Interviewer: The target is ComK from Bacillota, possibly a single domain of it: MTNYMYYDYANSKVAKIKEDKIEYENARSMKSYFDKQCLENGSTLEGRKRSFIYLVHKKKYIPITISLSPLRIYFPIAPIKDPSCKWVNFSSIKEILYHKKTCTIIFYDDTCLTCNNSERIKESIHAIYRYLNILNIYPQLPSQPEQP

The starting nanobody, numbered sequentially along the chain, is: QVQLVESGGGLVQAGDSLRLSCAASGRISSNPIFAWFRQAPGKEREFVAAIRWDSGRAYYADSVRGRFTISKDNAKNTVNLRMNSLKSEDTAIYYCAAVERRSGGLIISDFDDGYWGQGTQVTVSS

The two are predicted to dock like this:
Amino acid sequence: MTNYMYYDYANSKVAKIKEDKIEYENARSMKSYFDKQCLENGSTLEGRKRSFIYLVHKKKYIPITISLSPLRIYFPIAPIKDPSCKWVNFSSIKEILYHKKTCTIIFYDDTCLTCNNSERIKESIHAIYRYLNILNIYPQLPSQPEQP
Amino acid sequence: QVQLVESGGGLVQAGDSLRLSCAASGRISSNPIFAWFRQAPGKEREFVAAIRWDSGRAYYADSVRGRFTISKDNAKNTVNLRMNSLKSEDTAIYYCAAVERRSGGLIISDFDDGYWGQGTQVTVSS
Repeated sequence: MTNYMYYDYANSKVAKIKEDKIEYENARSMKSYFDKQCLENGSTLEGRKRSFIYLVHKKKYIPITISLSPLRIYFPIAPIKDPSCKWVNFSSIKEILYHKKTCTIIFYDDTCLTCNNSERIKESIHAIYRYLNILNIYPQLPSQPEQP
Repeated sequence: QVQLVESGGGLVQAGDSLRLSCAASGRISSNPIFAWFRQAPGKEREFVAAIRWDSGRAYYADSVRGRFTISKDNAKNTVNLRMNSLKSEDTAIYYCAAVERRSGGLIISDFDDGYWGQGTQVTVSS
């Protein structure tokens, strides 16, 4: 499962981060990558963005829904115009630690990603949950402790 | 009611190791998470490492992963941070913090609502 992605401008590729490893995929931009992913899942990037805006009334930092089954939603953790902007896979998040302006996202592989805008992350998470609730999609609850 | 006291800070040279300890007194929740944060002069406080009390599972910021080890000692009610291969960039006040993990769909731990120690200075000279 991909944890997050960013566009590697030096190599003109999307970098996908899994378990501290990088998988590269050719793409002209992050936008063209997302549009291709949406097309391969029966939608378009523009259609997905418009639907999210319509349902949730979020105007900035719109999460991108590639697929609802399996659930594949990416949200940005920086301004989209920022060339270092990373896109986090909502389904890969195990837990989140907040403190003041910082946020540490812990993935199911126990790797972490730190962000310096906790409020944006809170807003994105809340928006995604609201979106899924409106669509009657209930993501699996966090794993419970292992049986003895 | 819960008090956290850090110890083990000091002045060391680059490449050295140091061990911080955080002693907890009083009742923490049934499912706390402990963390170390650090704050360098003129910078915002940043996450270093965390450990779940129930499982001992540990999490690390990228900047310290492979160099730092967080651990717990149930008998002493302490959390420790072993810091190896120290760099000048590691110079900071190190804070121990603890908070109850809130569950729902996604697990959230907001350290703004947590308990904090007073901090211990770590200085790494070149």

Designer: However plausible they look, all structures and binding effects here are computed, not measured.

Interviewer: The first swap is Y59W in the binder's CDR2. Tyr59 hydrogen-bonds to target Lys94 and lies against target Ile106 and Asp110. Does the modelled complex tighten or loosen?

Designer: It loosens. Tryptophan keeps those neighbours but moves the hydrogen bond to target Asp110, while binder Leu106 loses touch with target Ile93 and Ile96. The larger ring may shift the fit. Tyrosine stays.

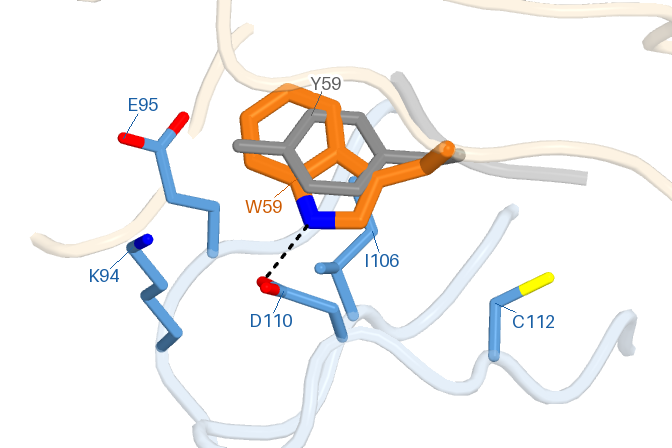
Y59W near target Lys94, Ile106 and Asp110, with the old side chain gray, the new one orange and target residues blue. Dashes in these pictures mark polar contacts in a single prediction; the discussion ignores those that don't recur across predictions.

Interviewer: Next come R101Y, D110L and F111M in CDR3. Binder Arg101 and Asp110 form salt bridges with target Glu95 and Lys122, respectively, and binder Phe111 rests on target Leu97. Should these go into affinity maturation?

Designer: No, they seem to undermine predicted binding severely. No reliable bound arrangement emerges, so I can't describe new contacts or single out a swap.

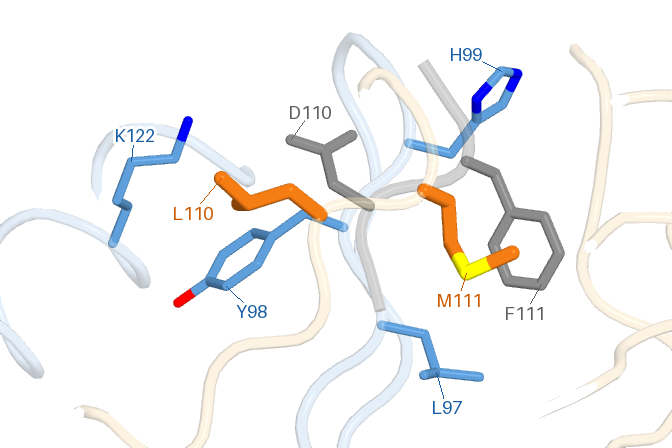
F111M and D110L with target Leu97, Tyr98, His99 and Lys122.

Interviewer: Do I33T, I108N and F111I leave binding intact? In CDR1, Ile33 grazes target Glu95 and Leu97. Binder Ile108 contacts target Ile96 and Tyr98, and Phe111 covers target Leu97.

Designer: No, predicted binding is badly impaired, and again the placement is too uncertain to read. Losing hydrophobic surface at several sites is a possible cause. We drop these swaps.

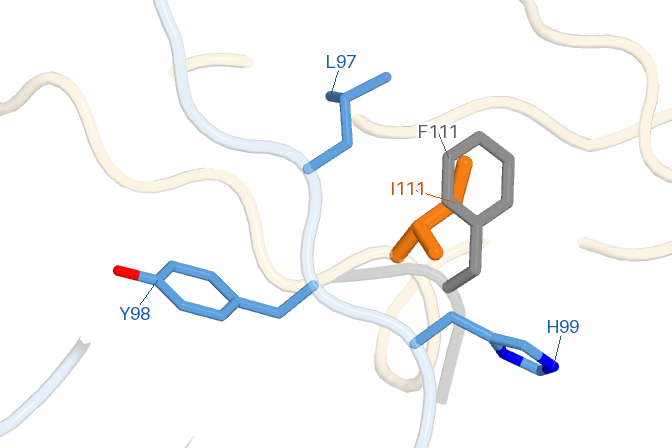
F111I beside target Leu97, Tyr98 and His99.

Interviewer: Binder Leu106 nestles among target Ile93, Ile96, Ile125 and Tyr129. Does L106I improve on the template, our best design so far?

Designer: Yes, predicted binding improves, and this becomes the template. Isoleucine keeps the backbone hydrogen bond to target Tyr129 and reaches Phe90 and Glu95, though it leaves Ile125. Binder Arg52 gains a salt bridge to target Glu146, and binder Ile107 a backbone bond to target Lys94. Branching nearer the backbone may suit this hydrophobic pocket.

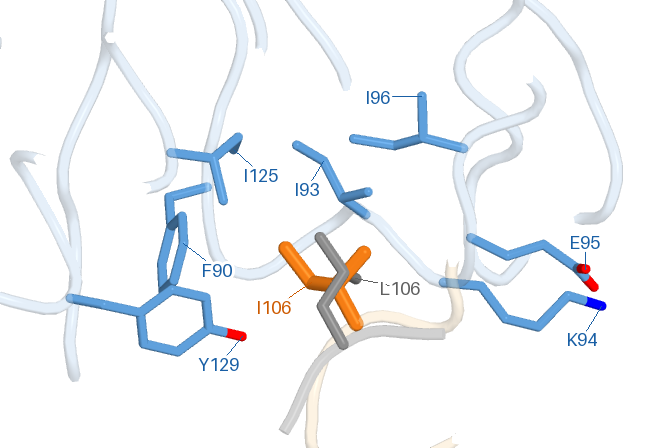
L106I among target Phe90, Ile93, Ile96, Ile125 and Tyr129.

Interviewer: Now V99A, I108T and S109A. Binder Val99 has no lasting target contact, Ile108 touches target Ile96 and Tyr98, and Ser109 pairs with their backbone. Is the modelled complex tighter or looser?

Designer: Tighter, so all three enter the template. Ala99 still makes no steady contact, Thr108 touches only target Tyr98, and Ala109 preserves the backbone pairing. Binder Ile107 loses its bond to target Lys94. The contacts don't explain the gain, and no swap can claim it alone.

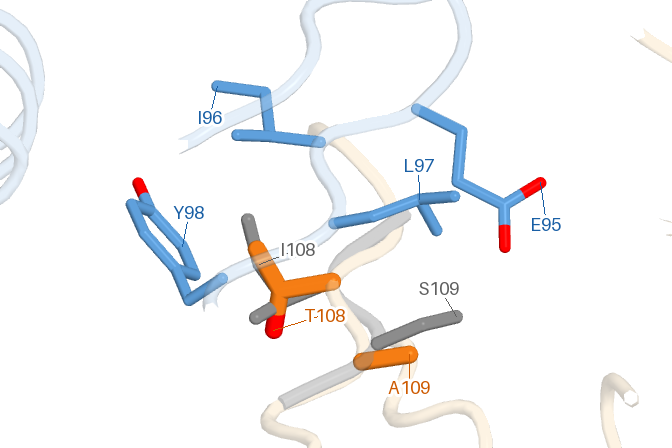
S109A and I108T along target Glu95 to Tyr98.

Interviewer: Should Y59F, R101Y and I106T go forward? Binder Tyr59 bonds to target Lys94, Arg101 pairs with target Glu95, and binder Ile106 fills the pocket, now touching target Ile125 too.

Designer: No, predicted binding falls steeply. Phe59 lacks the hydroxyl for its bond, and Tyr101 replaces the salt bridge with a hydrogen bond. Thr106 bonds to target Tyr129 but loses Phe90, Ile93 and Ile125. A small polar residue probably fills that pocket poorly, though the other swaps may contribute.

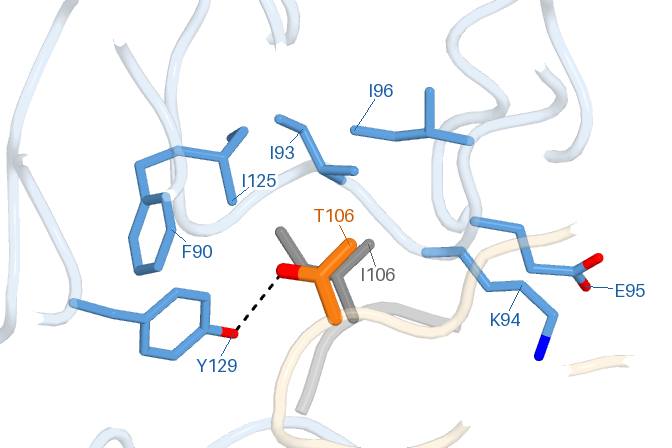
I106T with target Phe90, Ile93, Ile96, Ile125 and Tyr129.

Interviewer: In the template, binder Asp110 just leans on target Tyr98. Does D110K leave binding intact?

Designer: Yes, the prediction is essentially untouched. Lysine leans on the same ring, which suggests charge matters little here. With no gain, aspartate stays.

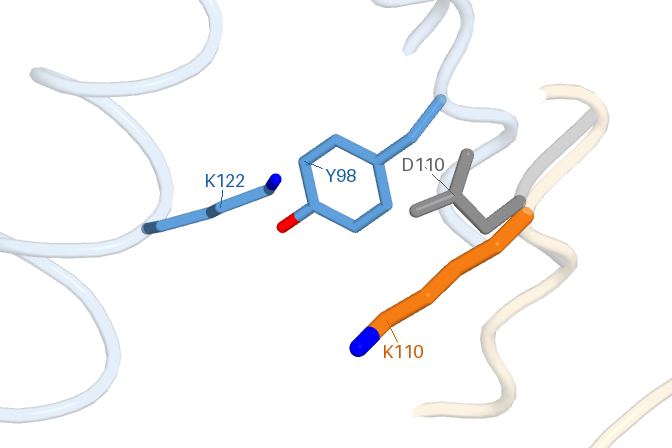
D110K near target Tyr98 and Lys122.

Interviewer: Binder Asp112 hydrogen-bonds to target His99 and the backbone of Lys100. Does D112N beat the template?

Designer: No, predicted binding is on a par. Asparagine loses the bond to target His99 but still touches it and keeps the bond to Lys100. A neutral group of similar shape apparently suffices. The template is unchanged.

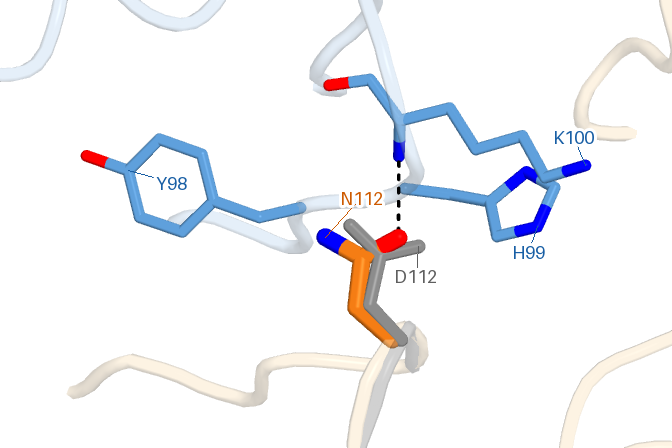
D112N beside target Tyr98, His99 and Lys100.

Interviewer: Ala50 in CDR2 only brushes target Leu97. What does A50F do to the modelled complex?

Designer: It loosens it. The new ring reaches target Leu97 and Thr104, but the binder's framework Phe47 loses those same contacts. It seems to displace a neighbour already doing the job, so alanine stays.

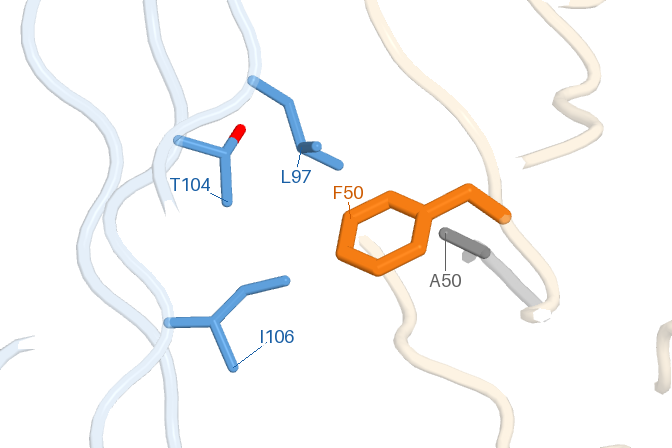
A50F facing target Leu97, Thr104 and Ile106.

Interviewer: I106L, T108I and A109S restore starting residues. Binder Ile106 occupies the pocket, Thr108 touches target Tyr98, and Ala109 pairs with the target backbone. Do they belong in affinity maturation?

Designer: They're optional, since predicted binding seems unaffected, and we keep the template. Leucine loses target Phe90 and Glu95, while the Tyr98 contact and backbone pairing persist. This design differs from the start only by V99A, hinting that Ala99 helps indirectly, perhaps through loop shape. It also tempers the case for isoleucine over leucine.

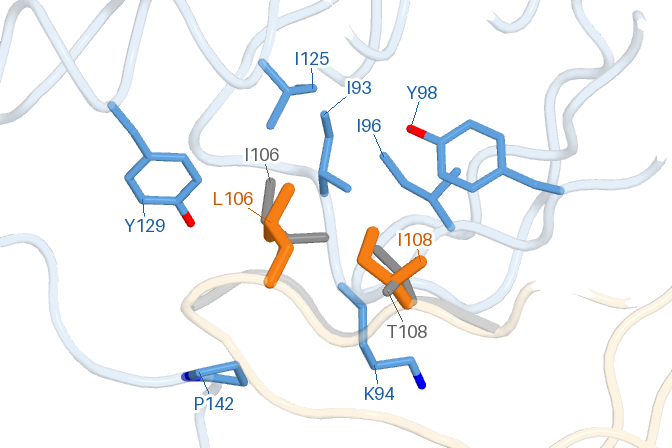
I106L and T108I with target Ile93, Ile96, Tyr98, Ile125 and Tyr129.

Interviewer: Does binding survive Y59F, I106M and F111L? Binder Tyr59 bonds to target Lys94, binder Ile106 sits in the pocket, and Phe111 rests on target Leu97.

Designer: It's impaired in the prediction, so we pass. Phe59 leaves target Lys94 and touches Cys112, and Met106 retains most pocket contacts. Leu111 keeps its backbone bond to target Tyr98 but trades Leu97 for His99. Uncovering Leu97 could be costly, though this step can't isolate that.

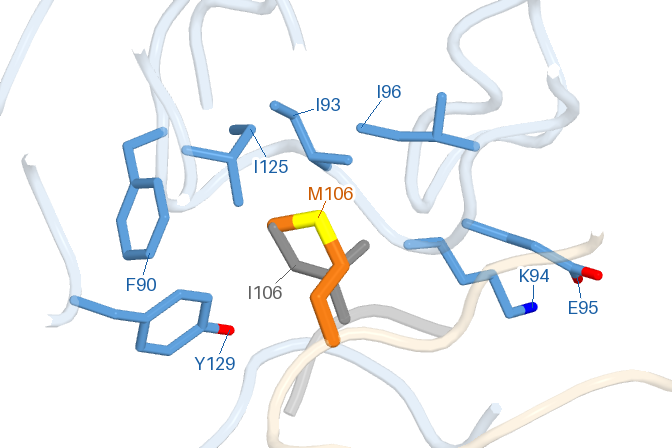
I106M among target Phe90, Ile93, Ile96, Ile125 and Tyr129.

Interviewer: Take S55R, R101N and F111M. Ser55 in CDR2 touches target Pro148, Arg101 pairs with target Glu95, and Phe111 covers target Leu97. Any improvement over the template?

Designer: No, predicted binding declines sharply. Arg55 merely skims the target's tail, Asn101 has no stable partner, and Met111 keeps only its backbone bond. Losing the ring on target Leu97 is again a suspect, among several. None is kept.

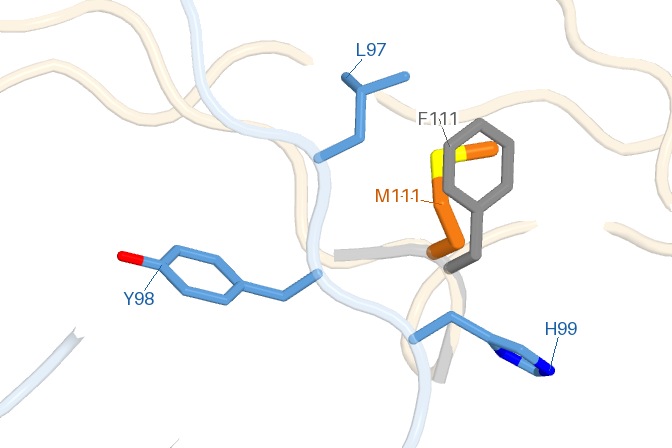
F111M next to target Leu97, Tyr98 and His99.

Interviewer: What about I106M alone, replacing the binder isoleucine that lies between target Phe90, Ile96 and Ile125? Tighter or looser?

Designer: Neither; the modelled complex holds about as well, and isoleucine stays. Methionine contacts those residues plus target Ile93 and Tyr129. The pocket seems to accept various sizeable hydrophobic side chains, which points to Y59F or F111L for the earlier combination's decline.

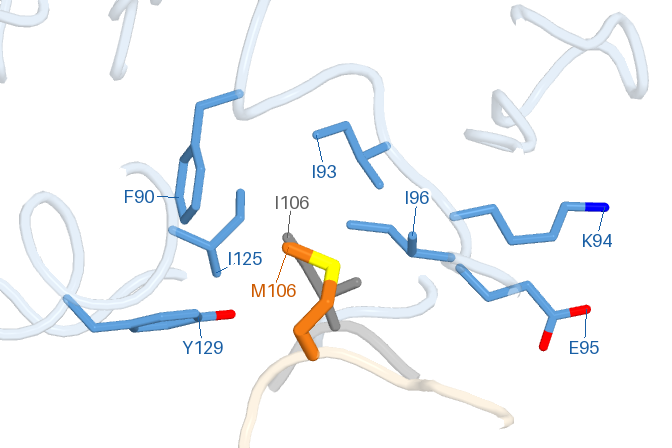
I106M on its own with target Phe90, Ile93, Ile96, Ile125 and Tyr129.

Interviewer: Should we advance R57G, D110E and F111P? Arg57 in CDR2 forms a salt bridge with target Asp110, close to the like-charged Lys94. Binder Asp110 touches target Tyr98, and Phe111 bonds to that residue's backbone.

Designer: No, they seem to undermine predicted binding heavily. Glu110 gains a salt bridge to target Lys122, but Gly57 loses contact and Pro111 hardly reaches target Tyr98. Proline has no backbone NH to donate, so broken strand pairing is a likely contributor.

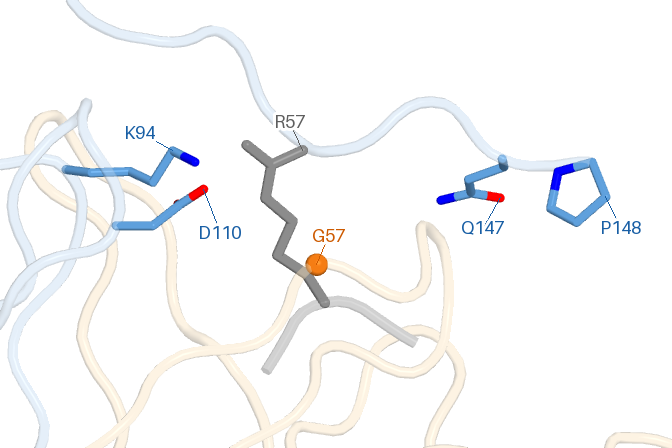
R57G with target Lys94, Asp110, Gln147 and Pro148.

Interviewer: Do R101Q, I106L and D110N preserve binding? Those binder positions currently engage target Glu95, the pocket and Tyr98, respectively.

Designer: Yes, predicted binding hardly moves, and the template stands. Gln101 bonds to the backbone of target Glu146, Leu106 stays in the pocket, and Asn110 stays on target Tyr98. Binder Arg52 picks up target Glu95. Arg101's salt bridge therefore looks dispensable, and its loss alone is unlikely to explain the earlier declines.

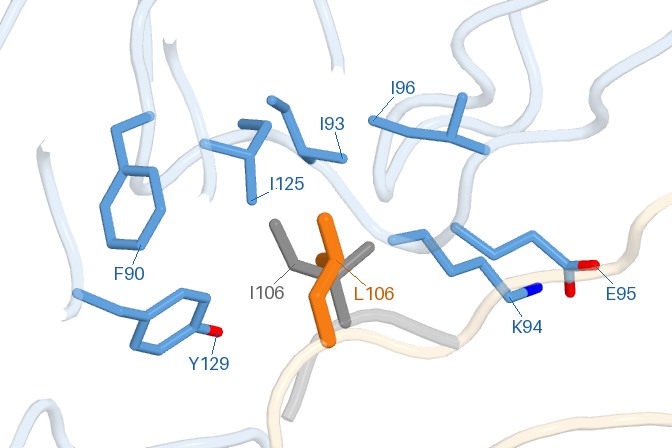
I106L with target Phe90, Ile93, Ile96, Ile125 and Tyr129.

Interviewer: Y59S removes the binder ring that contacts target Lys94, Ile106 and Asp110. Is binding better than the template's?

Designer: No, it's predicted to be level, so tyrosine stays. Serine touches only target Ile106, and binder Arg52 again pairs with target Glu95. Neither the ring nor its hydrogen bond appears essential. This site seems to tolerate shrinking better than enlargement to tryptophan.

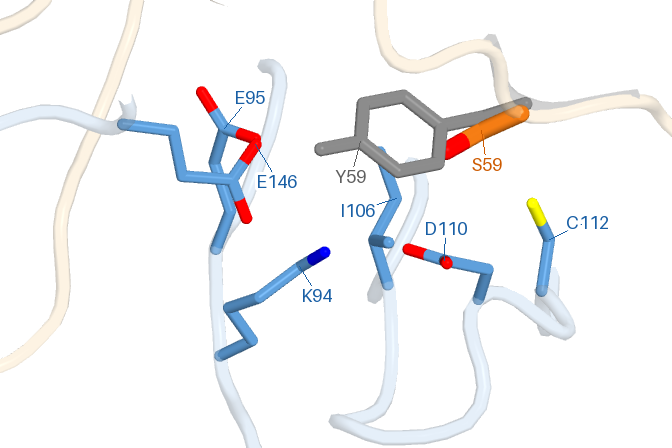
Y59S near target Lys94, Glu95, Ile106 and Asp110.

Interviewer: Consider R57S, Y59L and A109V. Binder Arg57 pairs with target Asp110, Tyr59 with target Lys94, and Ala109 with the backbone of target Ile96 and Tyr98. Does the modelled complex tighten or loosen?

Designer: Neither, so they aren't adopted. Ser57 loses contact, but binder Arg52 forms salt bridges to target Asp110 and Glu95, perhaps compensating. Leu59 touches target Ile106 and Asp110. Val109 keeps the pairing and reaches target Leu97, which binder Ile33 gives up.

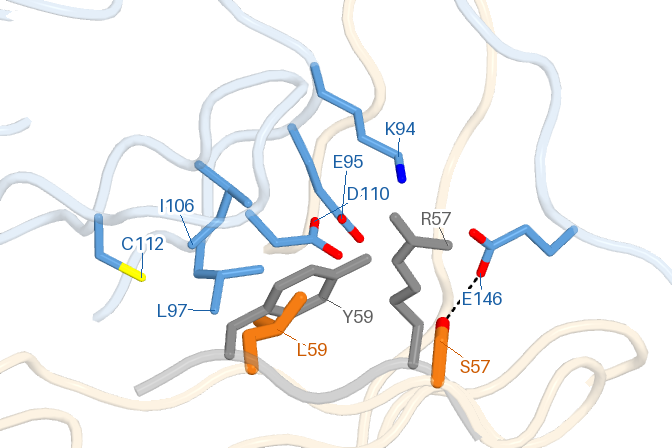
Y59L and R57S with target Lys94, Glu95, Ile106 and Asp110.

Interviewer: Would you advance S55F, R57V and A109M? Binder Ser55 touches target Pro148, Arg57 pairs with target Asp110, and Ala109 bonds to the target strand.

Designer: No, predicted binding suffers greatly. Phe55 only grazes the target's tail, and Val57 touches target Asp110 with no salt bridge, this time without Arg52 taking over. Met109 keeps the pairing and touches target Leu97. Bulk at 55 or 109, or the unreplaced salt bridge, could be responsible.

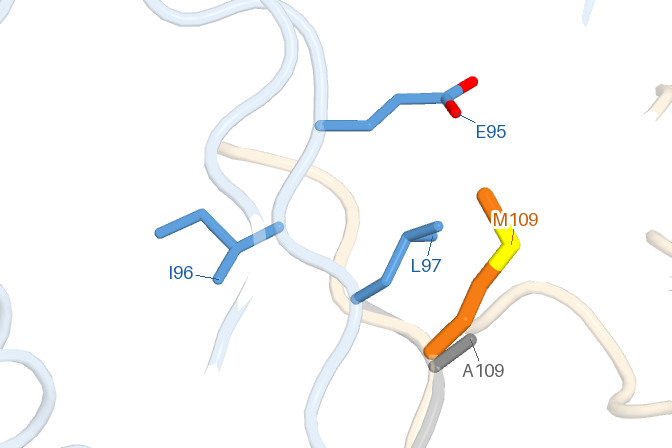
A109M beside target Glu95, Ile96 and Leu97.

Interviewer: Which design comes out best overall?

Designer: The template carrying V99A, L106I, I108T and S109A. It is predicted to bind far better than the start, with a confidently modelled interface: QVQLVESGGGLVQAGDSLRLSCAASGRISSNPIFAWFRQAPGKEREFVAAIRWDSGRAYYADSVRGRFTISKDNAKNTVNLRMNSLKSEDTAIYYCAAAERRSGGIITADFDDGYWGQGTQVTVSS

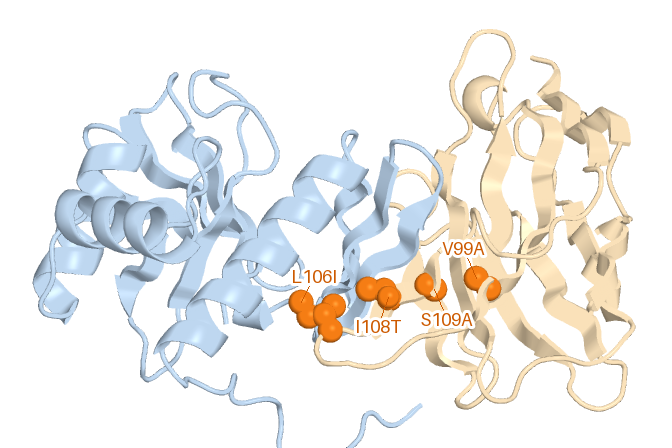
The final complex, with the target pale blue, the binder pale orange and side chains that differ from the start as orange spheres.

Interviewer: So what does this target want from a binder?

Designer: The predictions favor a CDR3 that runs alongside the target's strand, with binder residues 107, 109 and 111 making backbone bonds to target Ile96 and Tyr98. Binder position 106 suits a sizeable hydrophobic side chain for the pocket around target Phe90, Ile96 and Ile125. Isoleucine is the choice, with methionine and leucine close.

They also favor phenylalanine at binder 111, over target Leu97. Every design replacing it fares worse, although each carries other swaps. Keep the framework's Phe47 on target Leu97 and Thr104, and its Phe37, Arg45 and Trp116 around target His99. Small residues suit binder positions 50 and, more tentatively, 55, 99 and 109. Charge looks negotiable at binder 101, 110 and 112, while an arginine near target Asp110 may help.

Avoid crowding the binder with phenylalanine at 50 or tryptophan at 59, and be wary of a small polar residue at 106 or a proline that interrupts the strand pairing.